Substitutions at the interface of a nanobody and a LysR-family protein

The starting design is a 121-residue nanobody that rests against helices of its target, mainly through the binding loops CDR1 and CDR2. The target is a LysR-family helix-turn-helix regulatory protein from Thermoactinomycetaceae, or possibly one domain of it. All structures and outcomes described here are computed rather than measured.

Target sequence: MEIYQLRYFLTIVKCKNFTKAAKQLHITQPALSKQMKCLEEEMRQKLLLRTRKGVQLTPEGKLLKKHAETILMEVEKVNQYIKKESV

Starting design: QVQLQESGGGLVQAGGSLRLSCTYSGQNLYNSDIGWFRQAPGKERETVATIPRLVGVTQYADAVKGRFTISRDNAKDTVYLEMNSLKPEDTAVYYCASWRDDDDEPPEYNWGQGTQVTVSS

The predicted pose of the binder on its target:
Amino acid sequence: MEIYQLRYFLTIVKCKNFTKAAKQLHITQPALSKQMKCLEEEMRQKLLLRTRKGVQLTPEGKLLKKHAETILMEVEKVNQYIKKESV
Amino acid sequence: QVQLQESGGGLVQAGGSLRLSCTYSGQNLYNSDIGWFRQAPGKERETVATIPRLVGVTQYADAVKGRFTISRDNAKDTVYLEMNSLKPEDTAVYYCASWRDDDDEPPEYNWGQGTQVTVSS
Repeated sequence: MEIYQLRYFLTIVKCKNFTKAAKQLHITQPALSKQMKCLEEEMRQKLLLRTRKGVQLTPEGKLLKKHAETILMEVEKVNQYIKKESV
Repeated sequence: QVQLQESGGGLVQAGGSLRLSCTYSGQNLYNSDIGWFRQAPGKERETVATIPRLVGVTQYADAVKGRFTISRDNAKDTVYLEMNSLKPEDTAVYYCASWRDDDDEPPEYNWGQGTQVTVSS
């Protein structure tokens, strides 16, 4: 599980659309979809469901969203502490 | 307890520039969605520019795209709005805000007091 996969996952959740998320991330939709399949295979769980109304989270996807937000928040804190002298 | 204080408003000629600042106290900025809003007399408050927390892209209202730039400096707990090529229709009270947009609940906004921007022709 990689930090960039968590960013991809949360971006899909926010956009509710793979194509929109891929555009914001500056990658192709097939590349984004492949990374999400890799993540789901590693977790041995479905995280995302494509529906007629867009992308929805499974229960496991909701759990990952909560933890991924915490992980990315801690990454931002580390970056801030390291960069505090660059003002 | 998050508190927000705007500064940098004033009177400027059309075509001019202003820089608004919003200083946050309490929680750190990267854990909040942040933005600038404005309200002209007799109109509803409208979104000007936003920066989402964690992931996503900065958004601008169509009316300000290419002229205004929002930025954040987490080390100084400050959000900026650079306003260039100002027009009389940009005249409004400008507010900064922070919130958390969670799927399960409506967002609770924290608002600043507002700063007046007046653009004369």

Numbering is sequential along each chain and follows no antibody scheme. In CDR1, Y30 lies against target E76 and Q80, and N31 against target M73. In CDR2, P52, V55 and V57 meet target K14, L10 and Q24 respectively, R53 forms a salt bridge with target E69, and L54 nestles among target E69, L72 and M73. Framework residue N74 adds a backbone hydrogen bond to target Q80. Each mutant is made from the running best and compared with it; substitutions are always in the binder.

(1) D103E lengthens a CDR3 aspartate that only grazes target K65. It makes no appreciable difference to predicted binding and is not kept. The glutamate brushes target L57 instead, so the extra reach seems to find no useful partner.

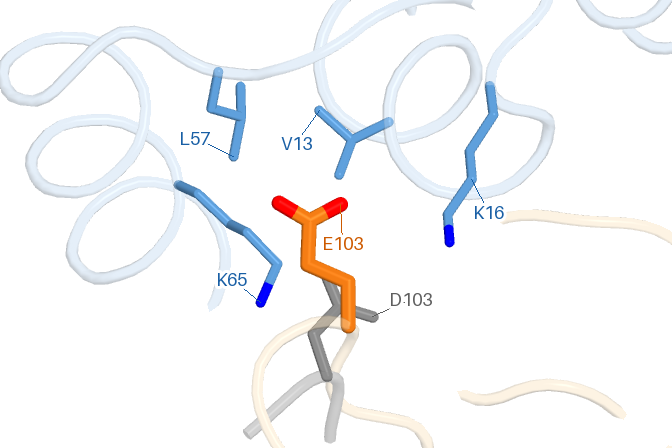
D103E beside target V13, K16, L57 and K65, with the old side chain gray, the new one orange and target residues blue. The close-ups each come from a single predicted structure, whose polar contacts are dashed; some don't hold up in repeat predictions, and the text doesn't count them.

(2) P52A removes the CDR2 proline ring that rests on target K14. The computed verdict is beneficial, and this mutant becomes the running best. Alanine keeps that contact, while binder V57 gains target T11, K14 and C15, suggesting that the loop settles more closely without proline's constraint.

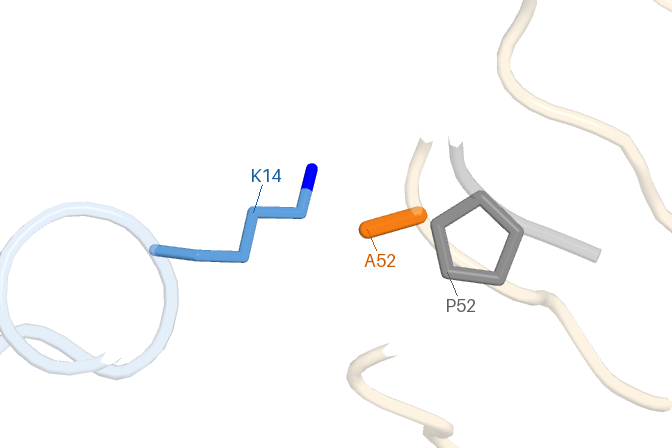
P52A beside target K14.

(3) L54K/D103W replaces the leucine among target E69, L72 and M73 and an aspartate now salt-bridged to target K65. Predicted binding gets far worse, and the pair is dropped. No reliable pose emerges. Charge in a largely nonpolar site is a plausible cause, but the tryptophan may also contribute.

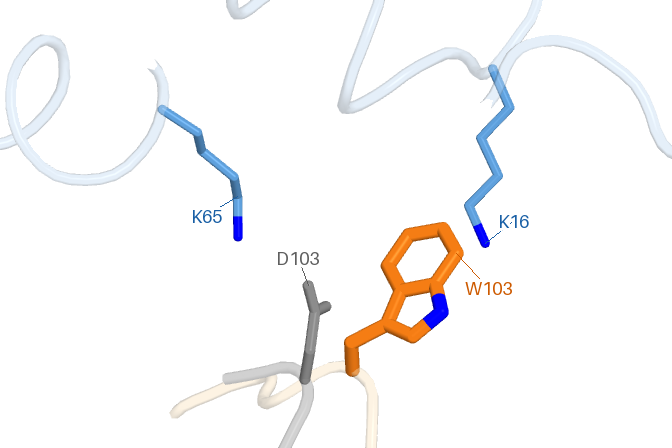
D103W laid onto the earlier design's pose, with target K16 and K65.

(4) Y30T/T58N alters a tyrosine now lying along target M73, E76 and K77, and a CDR2 threonine whose backbone bonds to target Q24. The mutant is predicted to bind more loosely than the running best and is set aside. The backbone bond survives and binder D33 gains a salt bridge to target K14, but T30 reaches only target E76. Lost aromatic coverage may be responsible, although neither substitution is isolated.

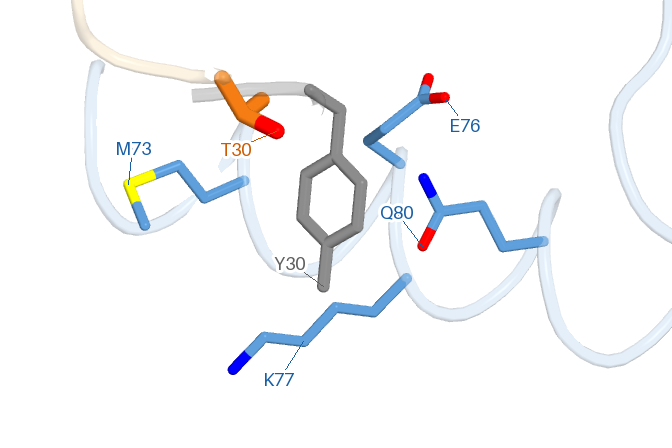
Y30T with target M73, E76, K77 and Q80.

(5) V55I enlarges the CDR2 valine that sits on target L10. It leaves modelled binding about the same, and the running best stands. Isoleucine reaches target T11 and K14 as well as L10, which shows that added contacts need not improve a prediction.

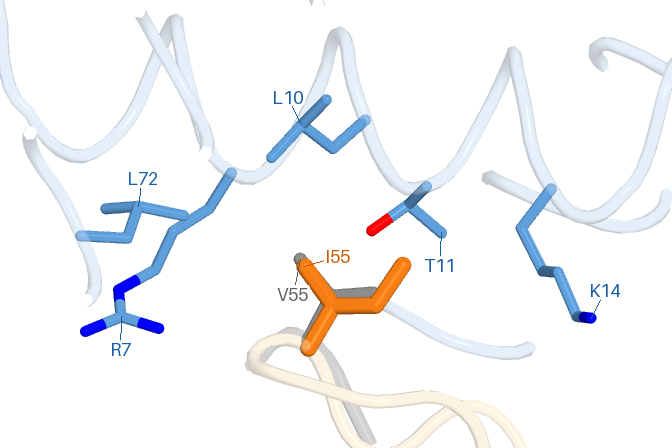
V55I with target L10, T11 and K14.

(6) R53L/D103Y replaces two residues that form salt bridges, with target E69 and K65 respectively. The pair is predicted to be beneficial and is carried forward. L53 has no lasting contact, whereas Y103 lies against target L57, K62 and K65 and hydrogen-bonds to the backbone of target L57. Binder Y30, D33 and D101 gain polar links to target Q80, K14 and K65 respectively. The tyrosine plausibly suits the long hydrocarbon stems of the lysines, though the gain belongs to the pair.

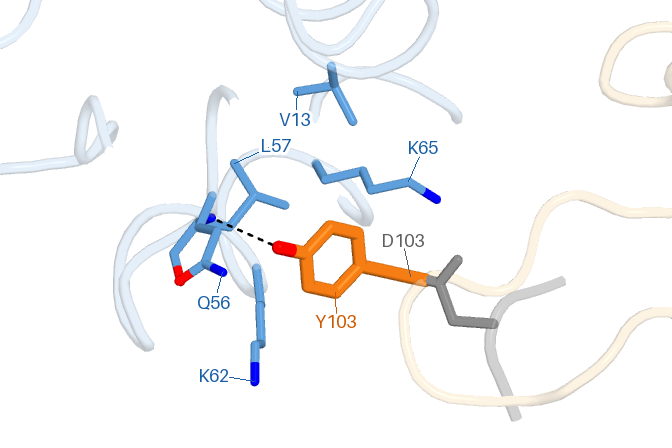
D103Y among target V13, L57, K62 and K65.

(7) V55I/R100I changes the valine on target L10 and a CDR3 arginine with no persistent target contact. Here predicted binding gets better, and both substitutions enter the running best. I55 stays on target L10 and I100 finds no stable partner, while binder Y103 gains target V13 and binder V57 loses target C15. These contacts do not explain the gain; the earlier neutrality of V55I hints at an indirect effect of R100I or of the combination.

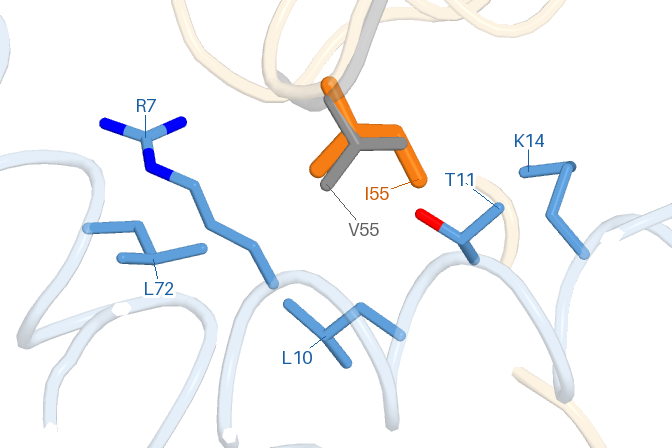
V55I near target R7, L10 and L72.

(8) Y30D/L54W replaces the tyrosine spanning target M73, E76, K77 and Q80, and the leucine on target E69, L72 and M73. Binding is expected to be far looser, and neither is retained. The complex cannot be placed with confidence, so repulsion between aspartate and target E76, or crowding by tryptophan, remains conjecture.

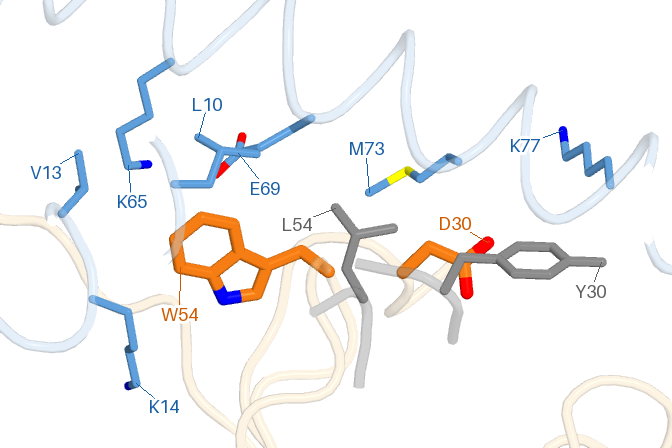
Y30D/L54W with target L10, E69, M73 and K77.

(9) V57L extends the CDR2 valine held between target T11, K14 and Q24. It greatly harms predicted binding and is discarded. The leucine trades target T11 for C15, and binder N31 loses target E69. The site appears to fit valine closely, so a longer side chain may shift the binder.

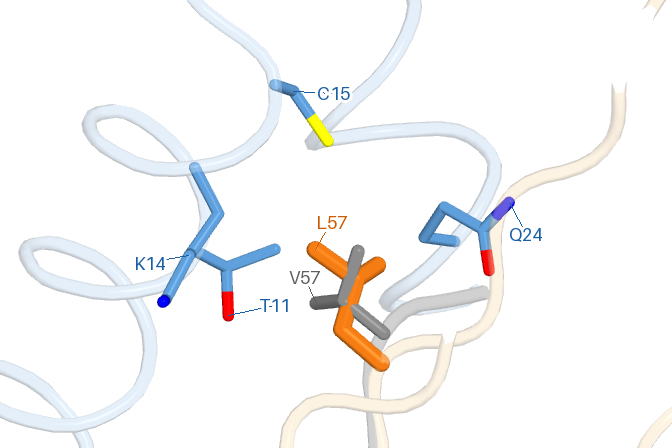
V57L among target T11, K14, C15 and Q24.

(10) L54F/Q59E changes the leucine on target E69, L72 and M73 and a CDR2 glutamine that skims target K14. The computed effect is strongly detrimental, and the pair is dropped. E59 forms a salt bridge with target K20, but F54 exchanges target E69 for E76, and CDR1 loses contacts with target Q80 and M73. The larger ring may displace the neighbouring loop, though its effect is not isolated.

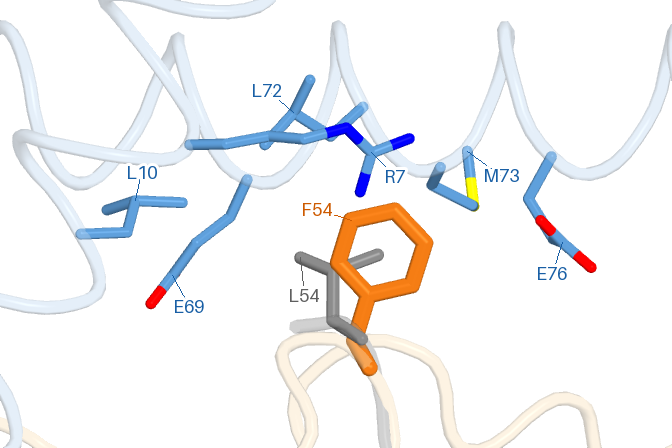
L54F with target E69, L72, M73 and E76.

(11) A52S/V57L alters the alanine on target K14 and the valine on target T11, K14 and Q24. Modelled binding gets much worse, leaving the running best unchanged. Serine keeps its contact, leucine again trades target T11 for C15, and binder D104 no longer rests on target K62. V57L alone causes a large predicted loss, so it probably suffices here.

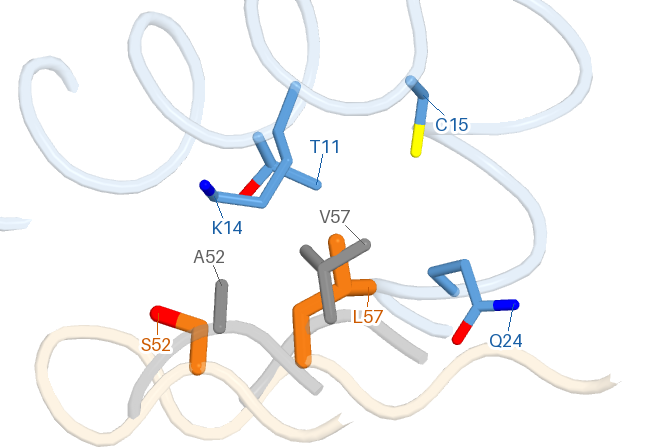
A52S/V57L with target T11, K14, C15 and Q24.

(12) V57I/Y103I replaces that same valine and the tyrosine against target V13, L57, K62 and K65. The mutant is predicted to bind far more loosely and is not kept. Binder I57 preserves valine's contacts, but I103 loses target V13 and the backbone hydrogen bond, and binder D104 no longer lies against target K62. Lost tyrosine contacts, extra bulk in CDR2, or both could account for this.

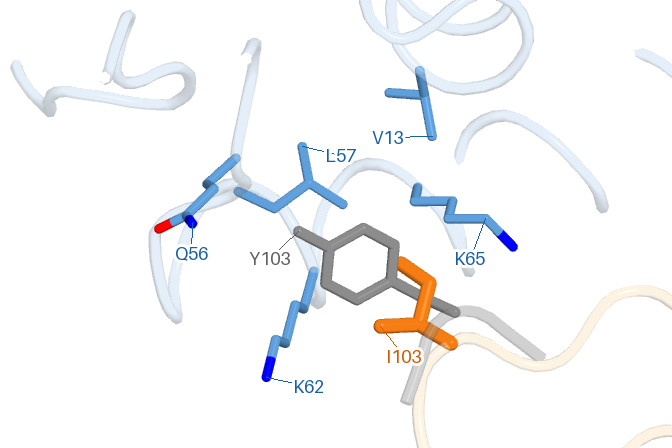
Y103I among target V13, L57, K62 and K65.

(13) N31Y/D101F replaces an asparagine on target E69 and M73 and a CDR3 aspartate with a salt bridge to target K14 and a backbone bond to target K65. The pair severely hurts predicted binding and is rejected. No trustworthy pose is available; phenylalanine cannot form the salt bridge, but the share of each substitution is unknown.

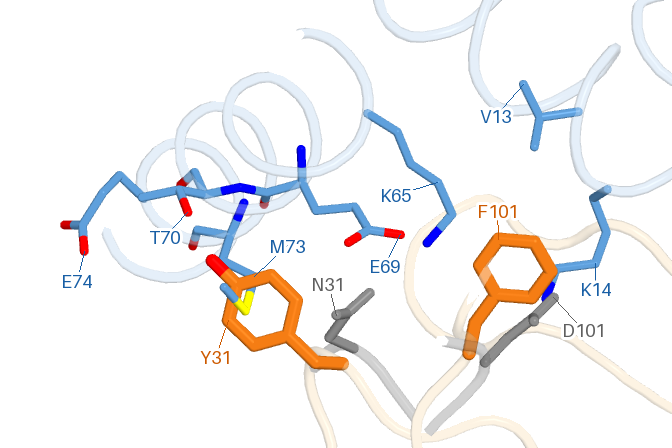
N31Y/D101F laid onto the earlier design's pose, with target K14, K65, E69 and M73.

(14) L54T puts a smaller, more polar residue in place of the leucine on target E69, L72 and M73. The predicted verdict is strongly detrimental, so leucine stays. Threonine touches only target L72, while binder N31 loses target E69 and M73 and binder Y103 loses target V13. Leucine's nonpolar reach thus seems to help seat the other loops too.

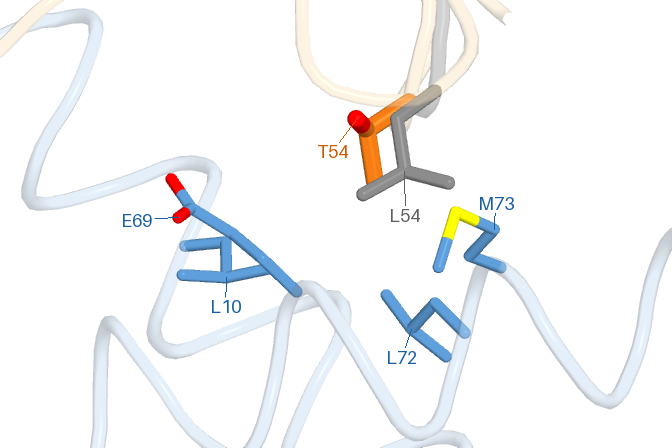
L54T with target L10, E69, L72 and M73.

(15) N31Y/L54N changes two residues that share target E69 and M73, the leucine also meeting target L72. Computed binding gets far worse, and the pair is set aside. There is no dependable pose to inspect, but the result agrees with a need for nonpolar packing at position 54, without clearing the tyrosine.

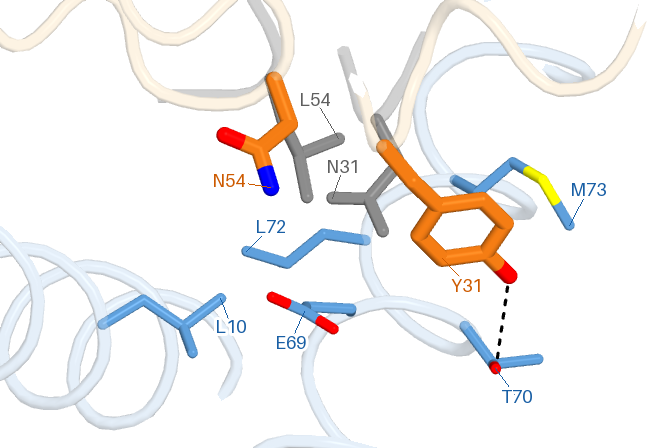
N31Y/L54N with target E69, T70, L72 and M73.

(16) Y103G removes the side chain that covers target V13, L57, K62 and K65. Predicted binding is looser than for the running best, which keeps its tyrosine. Glycine makes no sustained contact, and binder D101 loses its backbone bond to target K65 amid other rearrangements. The ring probably contributes directly, although glycine's flexibility may add to the cost.

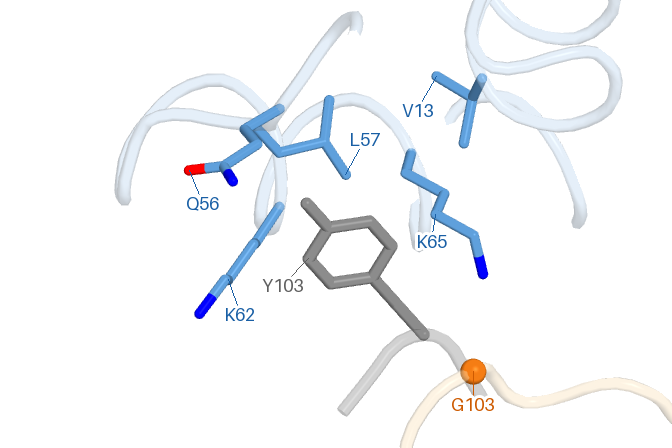
Y103G with target V13, L57, K62 and K65.

(17) L54G/V57T removes the side chain on target E69, L72 and M73 and puts a polar residue in place of the valine on target T11, K14 and Q24. This sharply weakens modelled binding and is not carried forward. G54 holds no contact, T57 loses target T11, and binder Y30 slides from target K77 and Q80 toward E69. Reduced nonpolar packing at either site could be responsible.

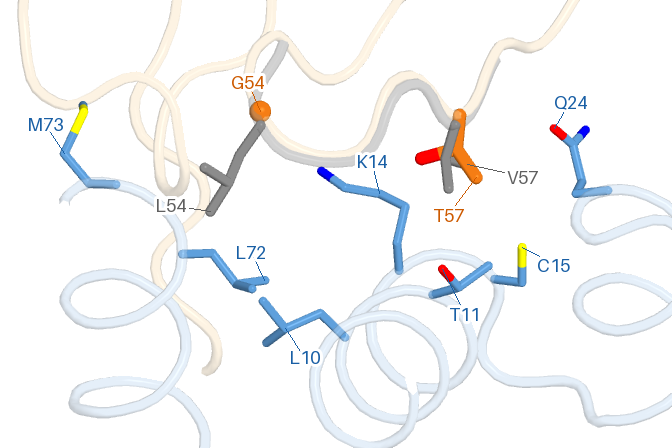
L54G/V57T with target T11, K14, Q24, L72 and M73.

(18) Y30F/A52S takes the hydroxyl from the tyrosine bonded to target Q80 and adds one to the alanine on target K14. The computed effect is inconsequential, and the running best stands. F30 loses the hydrogen bond yet still covers target M73, E76, K77 and Q80, while S52 only grazes target K14. The ring at position 30 therefore seems to matter more than its hydroxyl.

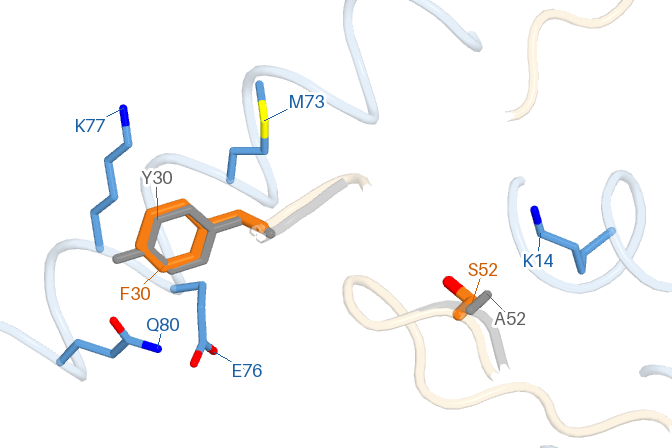
Y30F/A52S with target K14, M73, E76, K77 and Q80.

(19) G56W/V57L enlarges a CDR2 glycine that scarcely reaches target Q24 and the valine on target T11, K14 and Q24. Binding is predicted to be far looser, and the pair is dropped. W56 hydrogen-bonds to target E76, but the leucine loses target T11, binder A52 leaves target K14, and binder T58 loses its bond to target Q24. V57L is probably enough to explain the loss, leaving tryptophan's part uncertain.

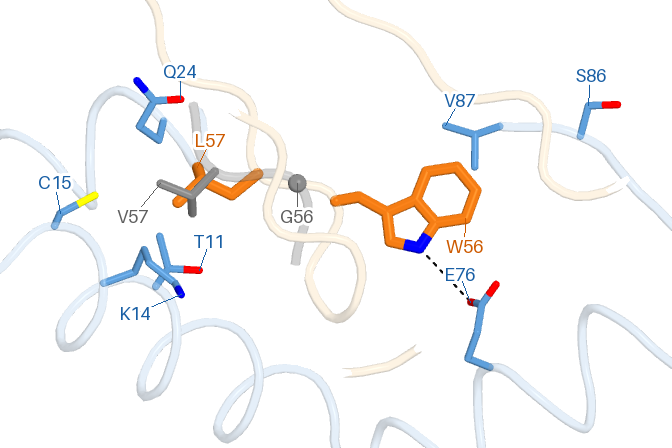
G56W/V57L with target T11, K14, Q24 and E76.

The best design overall is mutant 7, which carries P52A/R53L/V55I/R100I/D103Y and is predicted to bind far better than the starting design.

Final design: QVQLQESGGGLVQAGGSLRLSCTYSGQNLYNSDIGWFRQAPGKERETVATIALLIGVTQYADAVKGRFTISRDNAKDTVYLEMNSLKPEDTAVYYCASWIDDYDEPPEYNWGQGTQVTVSS

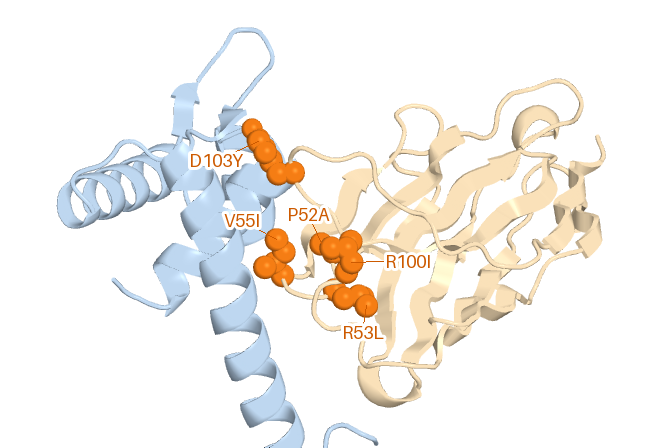
The whole final complex, with the target pale blue, the binder pale orange and side chains that differ from the start as orange spheres.

Against this target, the predictions favor closely fitted aliphatic side chains in CDR2: leucine at 54 against target E69, L72 and M73, and valine at 57 against target T11, K14 and Q24. Alanine is preferred to proline at 52, and either valine or isoleucine serves at 55. They also favor an aromatic ring at 30, along the helix bearing target M73 to Q80, and tyrosine at 103, which combines packing with a bond to the backbone of target L57. Binder D33 and D101 pair with target K14, and D104 with target K62, although none is tested alone. Binder L53 and I100 lack stable contacts and are supported only as parts of paired substitutions.

The predictions argue most clearly against threonine at 54, leucine at 57 and glycine at 103, each tested singly. Every mutant that alters position 54 or 57 fares far worse in the predictions, even when it gains a salt bridge or hydrogen bond elsewhere, so changes of size or polarity at those two positions are best avoided.